# Refining a nanobody against NADH dehydrogenase assembly factor 3

The target was NADH dehydrogenase [ubiquinone] 1 alpha subcomplex assembly factor 3 from Hyphomicrobiales, possibly a single domain of that protein. Its binding site combined a loop near the N terminus with neighboring strands and loops.

Target sequence: MAERPSTPFLPRQVPVGGYSERFFHFAGMSHDGSLLALPSGMSAWPVESFSALTTSDLAPVIAEARAFDLLILGTGRDPAHLPERMKVALRNAGIRFELMPTPAAASTYNILLGEGRPVAAALIAF

The binder was a nanobody, a single antibody domain with loops CDR1, CDR2 and CDR3, numbered here sequentially along the chain.

Starting design: DVQLVESGGGLVQPGGSLRLSCAASESLASLGTMAWYRQGPGEQRELVAVITTGGSTVYADSVKGRFTISRDNAKNMVYLLMSNLRPEDTAVYYCNRIEGSPWGQGTQVTVSS

Modelled complex:
Amino acid sequence: MAERPSTPFLPRQVPVGGYSERFFHFAGMSHDGSLLALPSGMSAWPVESFSALTTSDLAPVIAEARAFDLLILGTGRDPAHLPERMKVALRNAGIRFELMPTPAAASTYNILLGEGRPVAAALIAF
Amino acid sequence: DVQLVESGGGLVQPGGSLRLSCAASESLASLGTMAWYRQGPGEQRELVAVITTGGSTVYADSVKGRFTISRDNAKNMVYLLMSNLRPEDTAVYYCNRIEGSPWGQGTQVTVSS
Repeated sequence: MAERPSTPFLPRQVPVGGYSERFFHFAGMSHDGSLLALPSGMSAWPVESFSALTTSDLAPVIAEARAFDLLILGTGRDPAHLPERMKVALRNAGIRFELMPTPAAASTYNILLGEGRPVAAALIAF
Repeated sequence: DVQLVESGGGLVQPGGSLRLSCAASESLASLGTMAWYRQGPGEQRELVAVITTGGSTVYADSVKGRFTISRDNAKNMVYLLMSNLRPEDTAVYYCNRIEGSPWGQGTQVTVSS
């Protein structure tokens, strides 16, 4: 079984201040690797690439489905499609989602967060 | 209230190393995400390194590659291994839970030739 997510780096969502060369920058710090920005906070997401993504990797997002209206899923460098089984899992949890390359996803998340919209982001590093 | 005791500071030459320790009065598992902060002369306290219960870390850009945060839940200890120290690392170093209070006394690190 995949290891459960630990406590977040920060206990609240913050803007992603930048993304460069596999690092996400936020709150004056940098994280090497994929990132979850959920209502509960900013956390490491142990997913190495979009092609390695499994349905169980979505569990932390689904666990908070009642706390946000839209999931922004960053697919890495290139646009990508979710397998149908993952779309069904998100749909069954009542989660609306949009896919886009990770840099665009981070920017979209920042805009929606700044507008006060309940949003989640799951960002694949590349 | 959680009590946090920092130790291991001292005077060191540029390029030197120090290991800071933080003893917590409560279980680290219950405290959650832990962090080291520092405050230089006349400056605001700033976040230096963060470690989650699962061992994931983030670092301030100014220390990345030189500092390593670690935790030992069995001993209720958080550590900061500092290497290749620079004069700008001179500060009082504090540990705490992320965005927590109150603060301990801190431990002074002075990097000077």

All structures and outcomes below were computed, and none was measured experimentally.

In the starting model, the binder's CDR1 and CDR2 met target residues Ser6 to Phe9, while CDR3 met Leu10 to Arg12. CDR2 and the framework also reached target Met29 to His31. Each trial modified the best design so far and was compared with it.

## Trial 1: Thr52 to Ser

Changing Thr52 to Ser in CDR2 was predicted to give far weaker binding than the starting design. The threonine had hydrogen-bonded to target Ser6 and rested against Thr7 and Phe9, but the variant could not be placed reliably on the target. Serine keeps the hydroxyl and lacks the methyl group, which may have supplied packing or held the hydroxyl in position. Thr52 stayed.

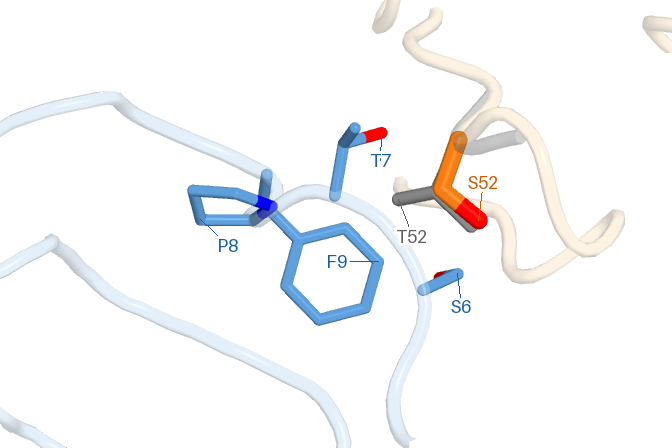
Thr52 to Ser, overlaid on the earlier design's pose near target Ser6 to Phe9, with the old side chain gray, the new one orange and target residues blue. Here and below, any dashes link polar atoms that lie close in one sampled model; the discussion ignores those that don't recur across predictions.

## Trial 2: Gly54 to Ser and Ser56 to Tyr

With Gly54 to Ser and Ser56 to Tyr in CDR2, modelled binding outperformed the starting design. Ser54 kept the backbone hydrogen bond to target Ser6 and added another hydrogen bond and close contact there. Ser56 had touched only target Phe9, whereas the larger tyrosine also reached Ser6 and Ala44. This trial alone could not assign the credit, and both replacements were carried forward.

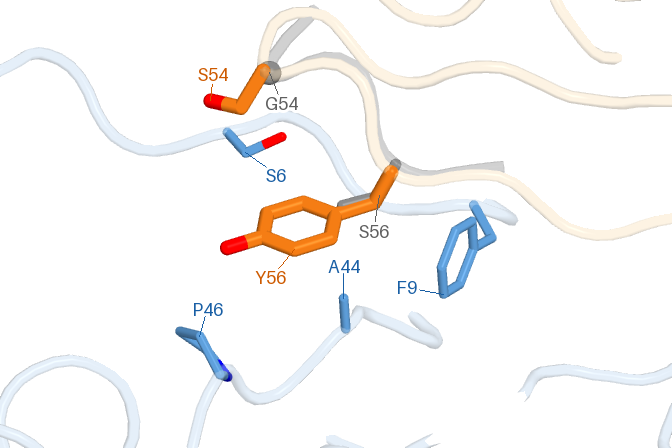
Gly54 to Ser and Ser56 to Tyr, with target Ser6, Phe9, Ala44 and Pro46.

## Trial 3: Thr57 to Ala

Predictions for Thr57 to Ala in CDR2 suggested far poorer binding, and no dependable pose emerged. The threonine had only grazed target Phe9 and His31, so its contacts did not explain the loss. Branched side chains favor extended backbones, and this one may have helped shape the binder. It was retained.

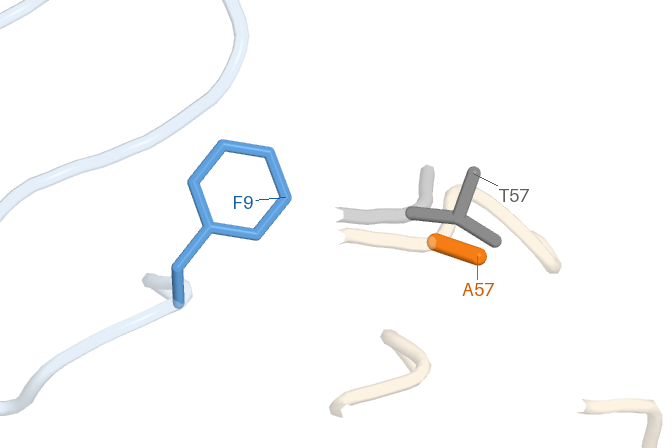
Thr57 to Ala, with target Phe9.

## Trial 4: Tyr56 to Phe

The Tyr56 to Phe variant was expected to bind on par with the best design so far. Without the hydroxyl, the ring still lay against target Phe9 and Ala44, and it traded contact with Ser6 for Pro46. The ring therefore seemed to be the useful part on this largely nonpolar patch. Tyrosine remained.

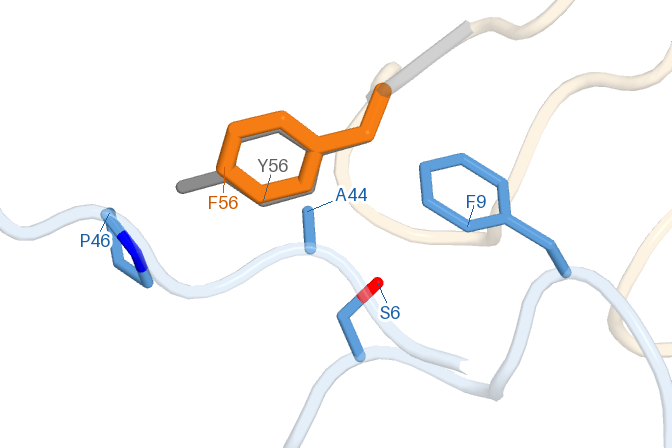
Tyr56 to Phe, with target Ser6, Phe9, Ala44 and Pro46.

## Trial 5: Ser54 to Gly

After Ser54 to Gly, computed binding surpassed the best design so far. The serine's extra contacts with target Ser6 disappeared, leaving the backbone hydrogen bond. Contacts did not account for the gain, though glycine may have let the loop turn more easily. The replacement was kept. Tyr56 was now the only difference from the start, which credited it with the earlier improvement.

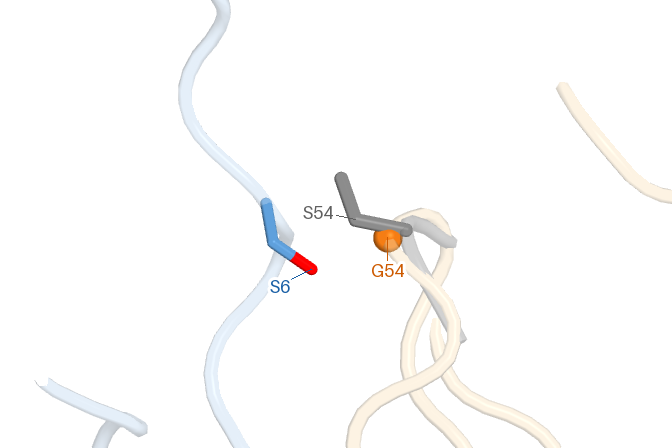
Ser54 to Gly, with target Ser6.

## Trial 6: Val58 to Ala

Modelling Val58 to Ala in CDR2 suggested better binding. Valine had touched target Phe9, Met29, Ser30 and His31, and alanine kept all of these except Ser30. A smaller nonpolar side chain perhaps let the neighboring backbones settle together more comfortably. Ala58 joined Tyr56 in the best design so far.

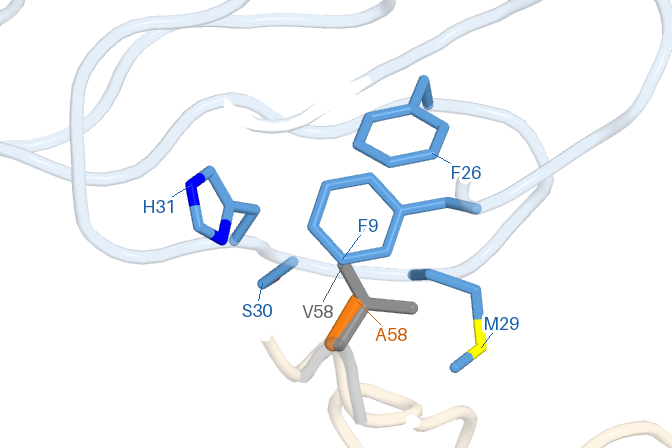
Val58 to Ala, with target Phe9, Phe26 and Met29 to His31.

## Trial 7: Thr53 to Ser and Gly54 to Asn

The variant combining Thr53 to Ser and Gly54 to Asn in CDR2 was predicted to bind more weakly. Ser53 preserved the threonine's hydrogen bonds to target Thr7. Asn54 touched target Ser6 but lost the backbone hydrogen bond, and the binder's Tyr56 lost a contact it had by then made with target Pro46. The loop may have shifted, though neither replacement could be blamed alone. Both were dropped.

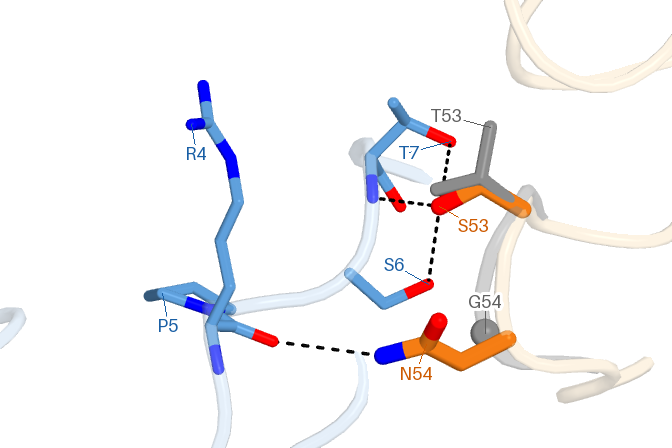
Thr53 to Ser and Gly54 to Asn, with target Arg4 to Thr7.

## Trial 8: Tyr59 to Trp

With Tyr59 to Trp in CDR2, predicted binding paralleled the best design so far. The backbone hydrogen bond to target Ser30 persisted, and the larger residue added contacts with target Phe23, Ser30 and Asp32. Meanwhile, the binder's Thr33 lost touch with target Phe9. The added bulk brought no apparent net benefit, so Tyr59 stayed.

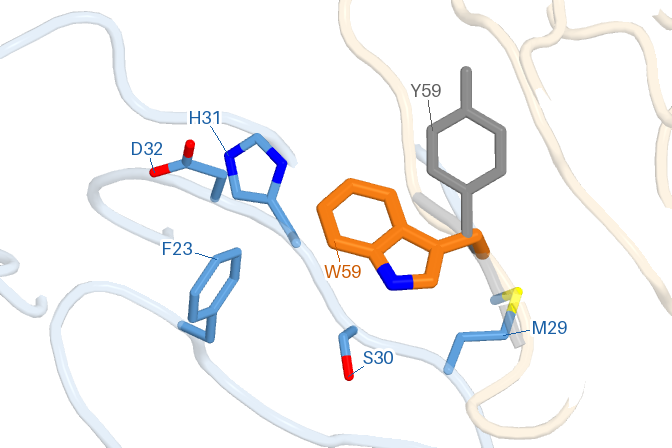
Tyr59 to Trp, with target Phe23 and Met29 to Asp32.

## Trial 9: Glu99 to Trp

Calculations on Glu99 to Trp in CDR3 pointed to poorer binding. Glutamate had touched target Pro11 and formed a salt bridge with Arg12. Tryptophan spread across target Leu10, Pro11 and Arg12, but it could not pair with the positive charge. Broader contact apparently failed to make up for that, and Glu99 was retained.

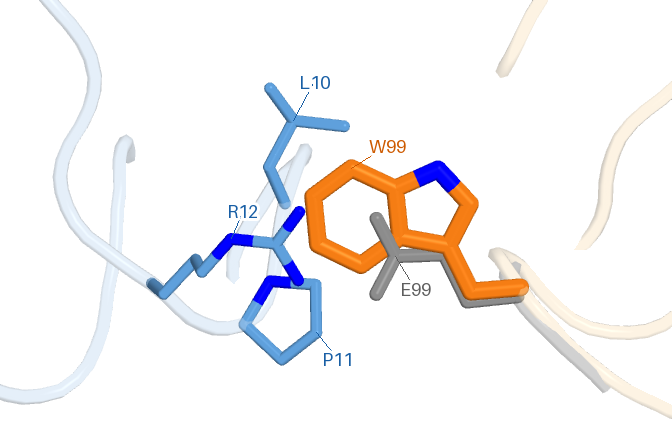
Glu99 to Trp, with target Leu10, Pro11 and Arg12.

## Trial 10: Tyr56 to Thr

The Tyr56 to Thr variant was expected to show weaker binding. Threonine still met target Phe9 and Ala44 but fell short of Ser6 and Pro46, although the binder's Ile98 gained contact with target Pro11. Alongside the serine and phenylalanine results, this implied that the patch suited a broad aromatic ring. Tyr56 was kept.

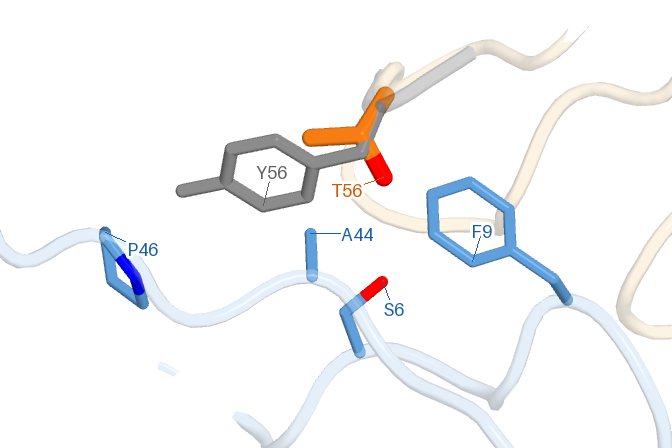
Tyr56 to Thr, with target Ser6, Phe9, Ala44 and Pro46.

## Trial 11: Ala58 to Ser

After Ala58 to Ser, modelled binding underperformed the best design so far. Serine touched the same target residues, Phe9, Met29 and His31, while framework Asp61 lost its hydrogen bond to target Ser30. A hydroxyl is costly to bury without a partner, which may explain its poor fit among these mostly nonpolar neighbors. Ala58 remained.

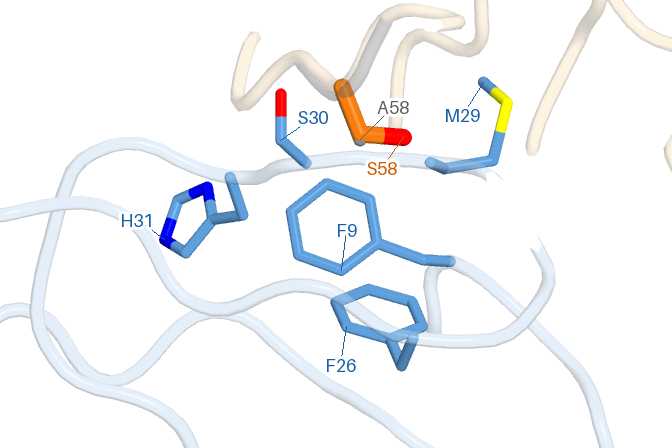
Ala58 to Ser, with target Phe9, Phe26 and Met29 to His31.

## Trial 12: Gly54 to Asp

Predictions for Gly54 to Asp suggested poorer binding. Aspartate touched and hydrogen-bonded to target Ser6, but the backbone bond was gone. Nearby, binder Thr52 and Tyr56 lost interactions with target Ser6, and binder Thr53 lost its hydrogen bond to the backbone of target Thr7. The short, charged side chain seemed to unsettle the surrounding network, and it was not adopted.

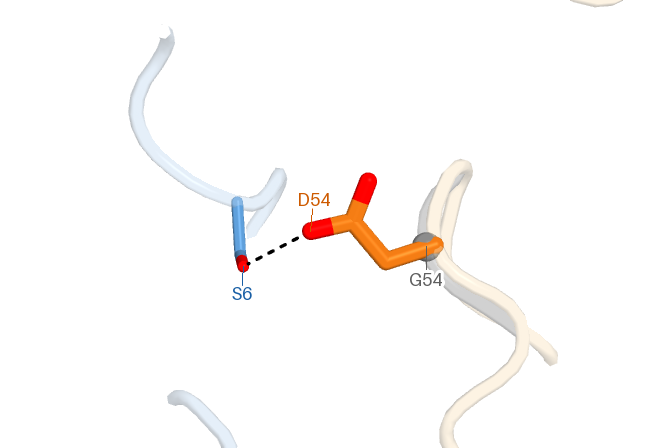
Gly54 to Asp, with target Ser6.

## Trial 13: Thr53 to Gln

The Thr53 to Gln variant was predicted to bind less well than the best design so far. Glutamine kept the backbone hydrogen bond and contact with target Thr7, but lost the bonds made by the threonine's side chain. Binder Gly54 and Tyr56 also lost their interactions with target Ser6. The longer side chain probably could not substitute for a hydroxyl close to the backbone. Thr53 stayed.

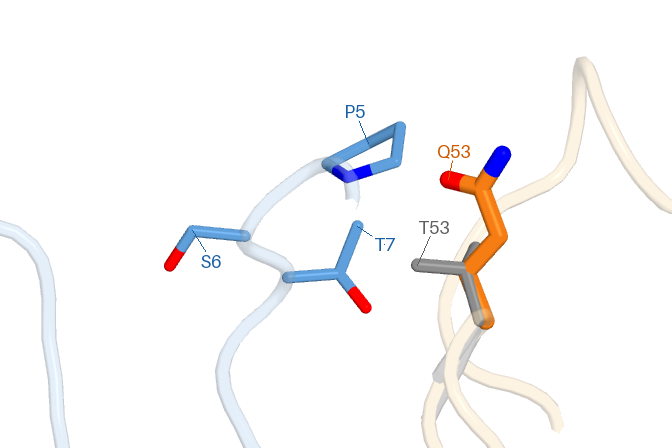
Thr53 to Gln, with target Pro5, Ser6 and Thr7.

## Trial 14: Ala58 to Val and Tyr59 to Met

With Ala58 to Val and Tyr59 to Met, computed binding fell below the best design so far. Valine regained contact with target Ser30, methionine kept the backbone bond to that residue, and binder Asp61 added a backbone bond to target Gly28. The decline agreed with the earlier preference for alanine over valine, although methionine's share was unknown. Neither was kept.

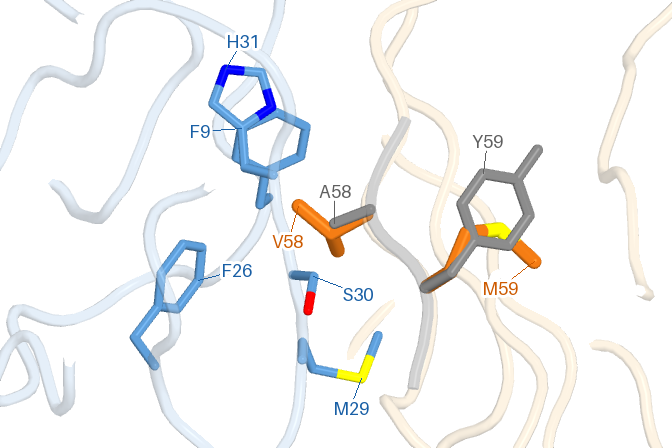
Ala58 to Val and Tyr59 to Met, with target Phe9, Phe26 and Met29 to His31.

## Trial 15: Tyr59 to Leu

Modelling Tyr59 to Leu suggested essentially unchanged binding. Like tyrosine and tryptophan, leucine made the backbone hydrogen bond to target Ser30. This position thus appeared to work mainly through its backbone, with no need for a ring. Tyr59 was left in place.

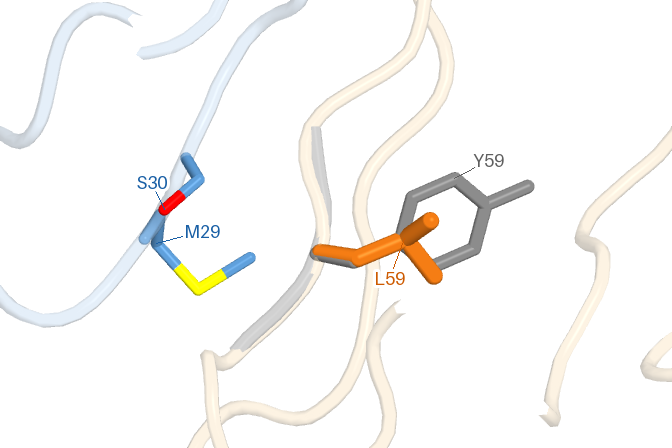
Tyr59 to Leu, with target Met29 and Ser30.

## Trial 16: Thr33 to Ser and Glu99 to Asp

The variant with Thr33 to Ser in CDR1 and Glu99 to Asp in CDR3 was expected to bind more weakly. Ser33 kept the hydrogen bonds to target Thr7 and Pro8 but no longer touched Phe9. Asp99 preserved the contact with target Pro11 and the salt bridge to Arg12. Binder Val50, Ala58 and Ile98 lost contact with target Met29, His31 and Leu10, respectively. Shortening both side chains may have loosened the fit, but their effects could not be separated. Both replacements were discarded.

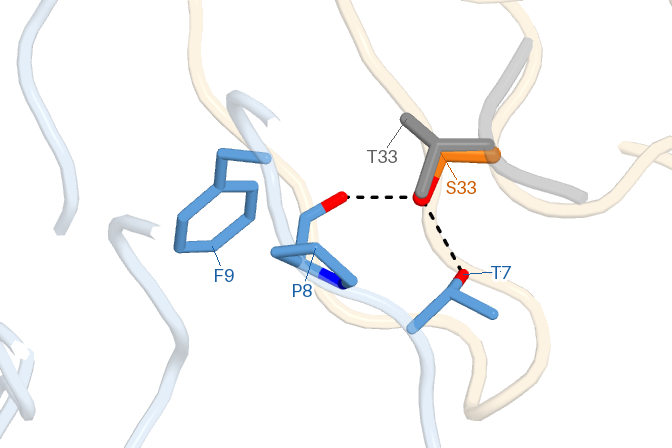
Thr33 to Ser, with target Thr7, Pro8 and Phe9.

## Trial 17: Gly54 to Met and Thr57 to Asn

With Gly54 to Met and Thr57 to Asn, predicted binding matched the best design so far. Met54 kept the backbone bond to target Ser6 and added contact there. Asn57 preserved a backbone bond to target His31 that Thr57 had acquired along the way, while binder Thr53 lost a hydrogen bond to target Thr7. Neither glycine nor threonine appeared indispensable, at least in this combination, but the pair was not carried forward.

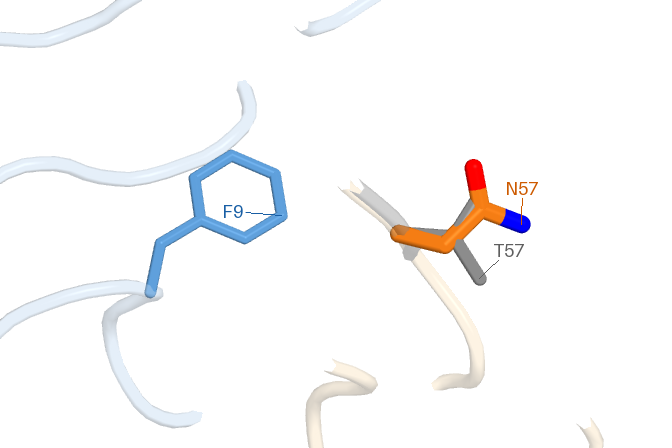
Thr57 to Asn, with target Phe9.

## The final design

The best design overall came from trial 6. It differed from the start by Ser56 to Tyr and Val58 to Ala, and it was predicted to bind far better, with a confidently modelled interface.

Final sequence: DVQLVESGGGLVQPGGSLRLSCAASESLASLGTMAWYRQGPGEQRELVAVITTGGYTAYADSVKGRFTISRDNAKNMVYLLMSNLRPEDTAVYYCNRIEGSPWGQGTQVTVSS

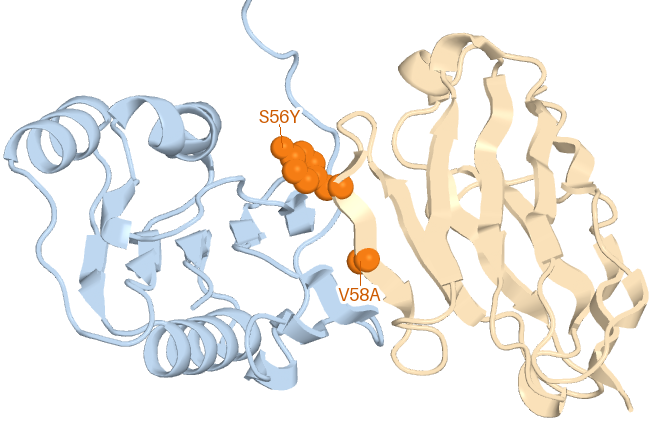
The final complex, with the target pale blue, the binder pale orange and side chains that differ from the start as orange spheres.

## What this target wants from a binder

The predictions favored an interface built around target Phe9. On one side, they favored an aromatic ring at binder position 56, reaching toward target Ala44 and Pro46. On the other, they favored a small, nonpolar alanine at binder position 58, beside target Met29 and His31. Binder Leu47 and Val50 completed the nonpolar cover over target Met29.

Along target Ser6 to Pro8, the models favored keeping the binder's threonines at 33, 52 and 53, with the clearest evidence at 52. Glycine was the best-supported choice at binder position 54. Binder positions 57 and 59 bonded to target His31 and Ser30 through their backbones, and 59 accepted several large side chains. In CDR3, the models favored glutamate at 99, paired with target Arg12.

The changes to avoid, by these predictions, were serine at binder position 52, glutamine at 53, serine or aspartate at 54, a small residue at 56, alanine at 57, serine or valine at 58, and tryptophan at 99. Extra contacts did not reliably improve predicted binding, so each was best judged by what it displaced nearby.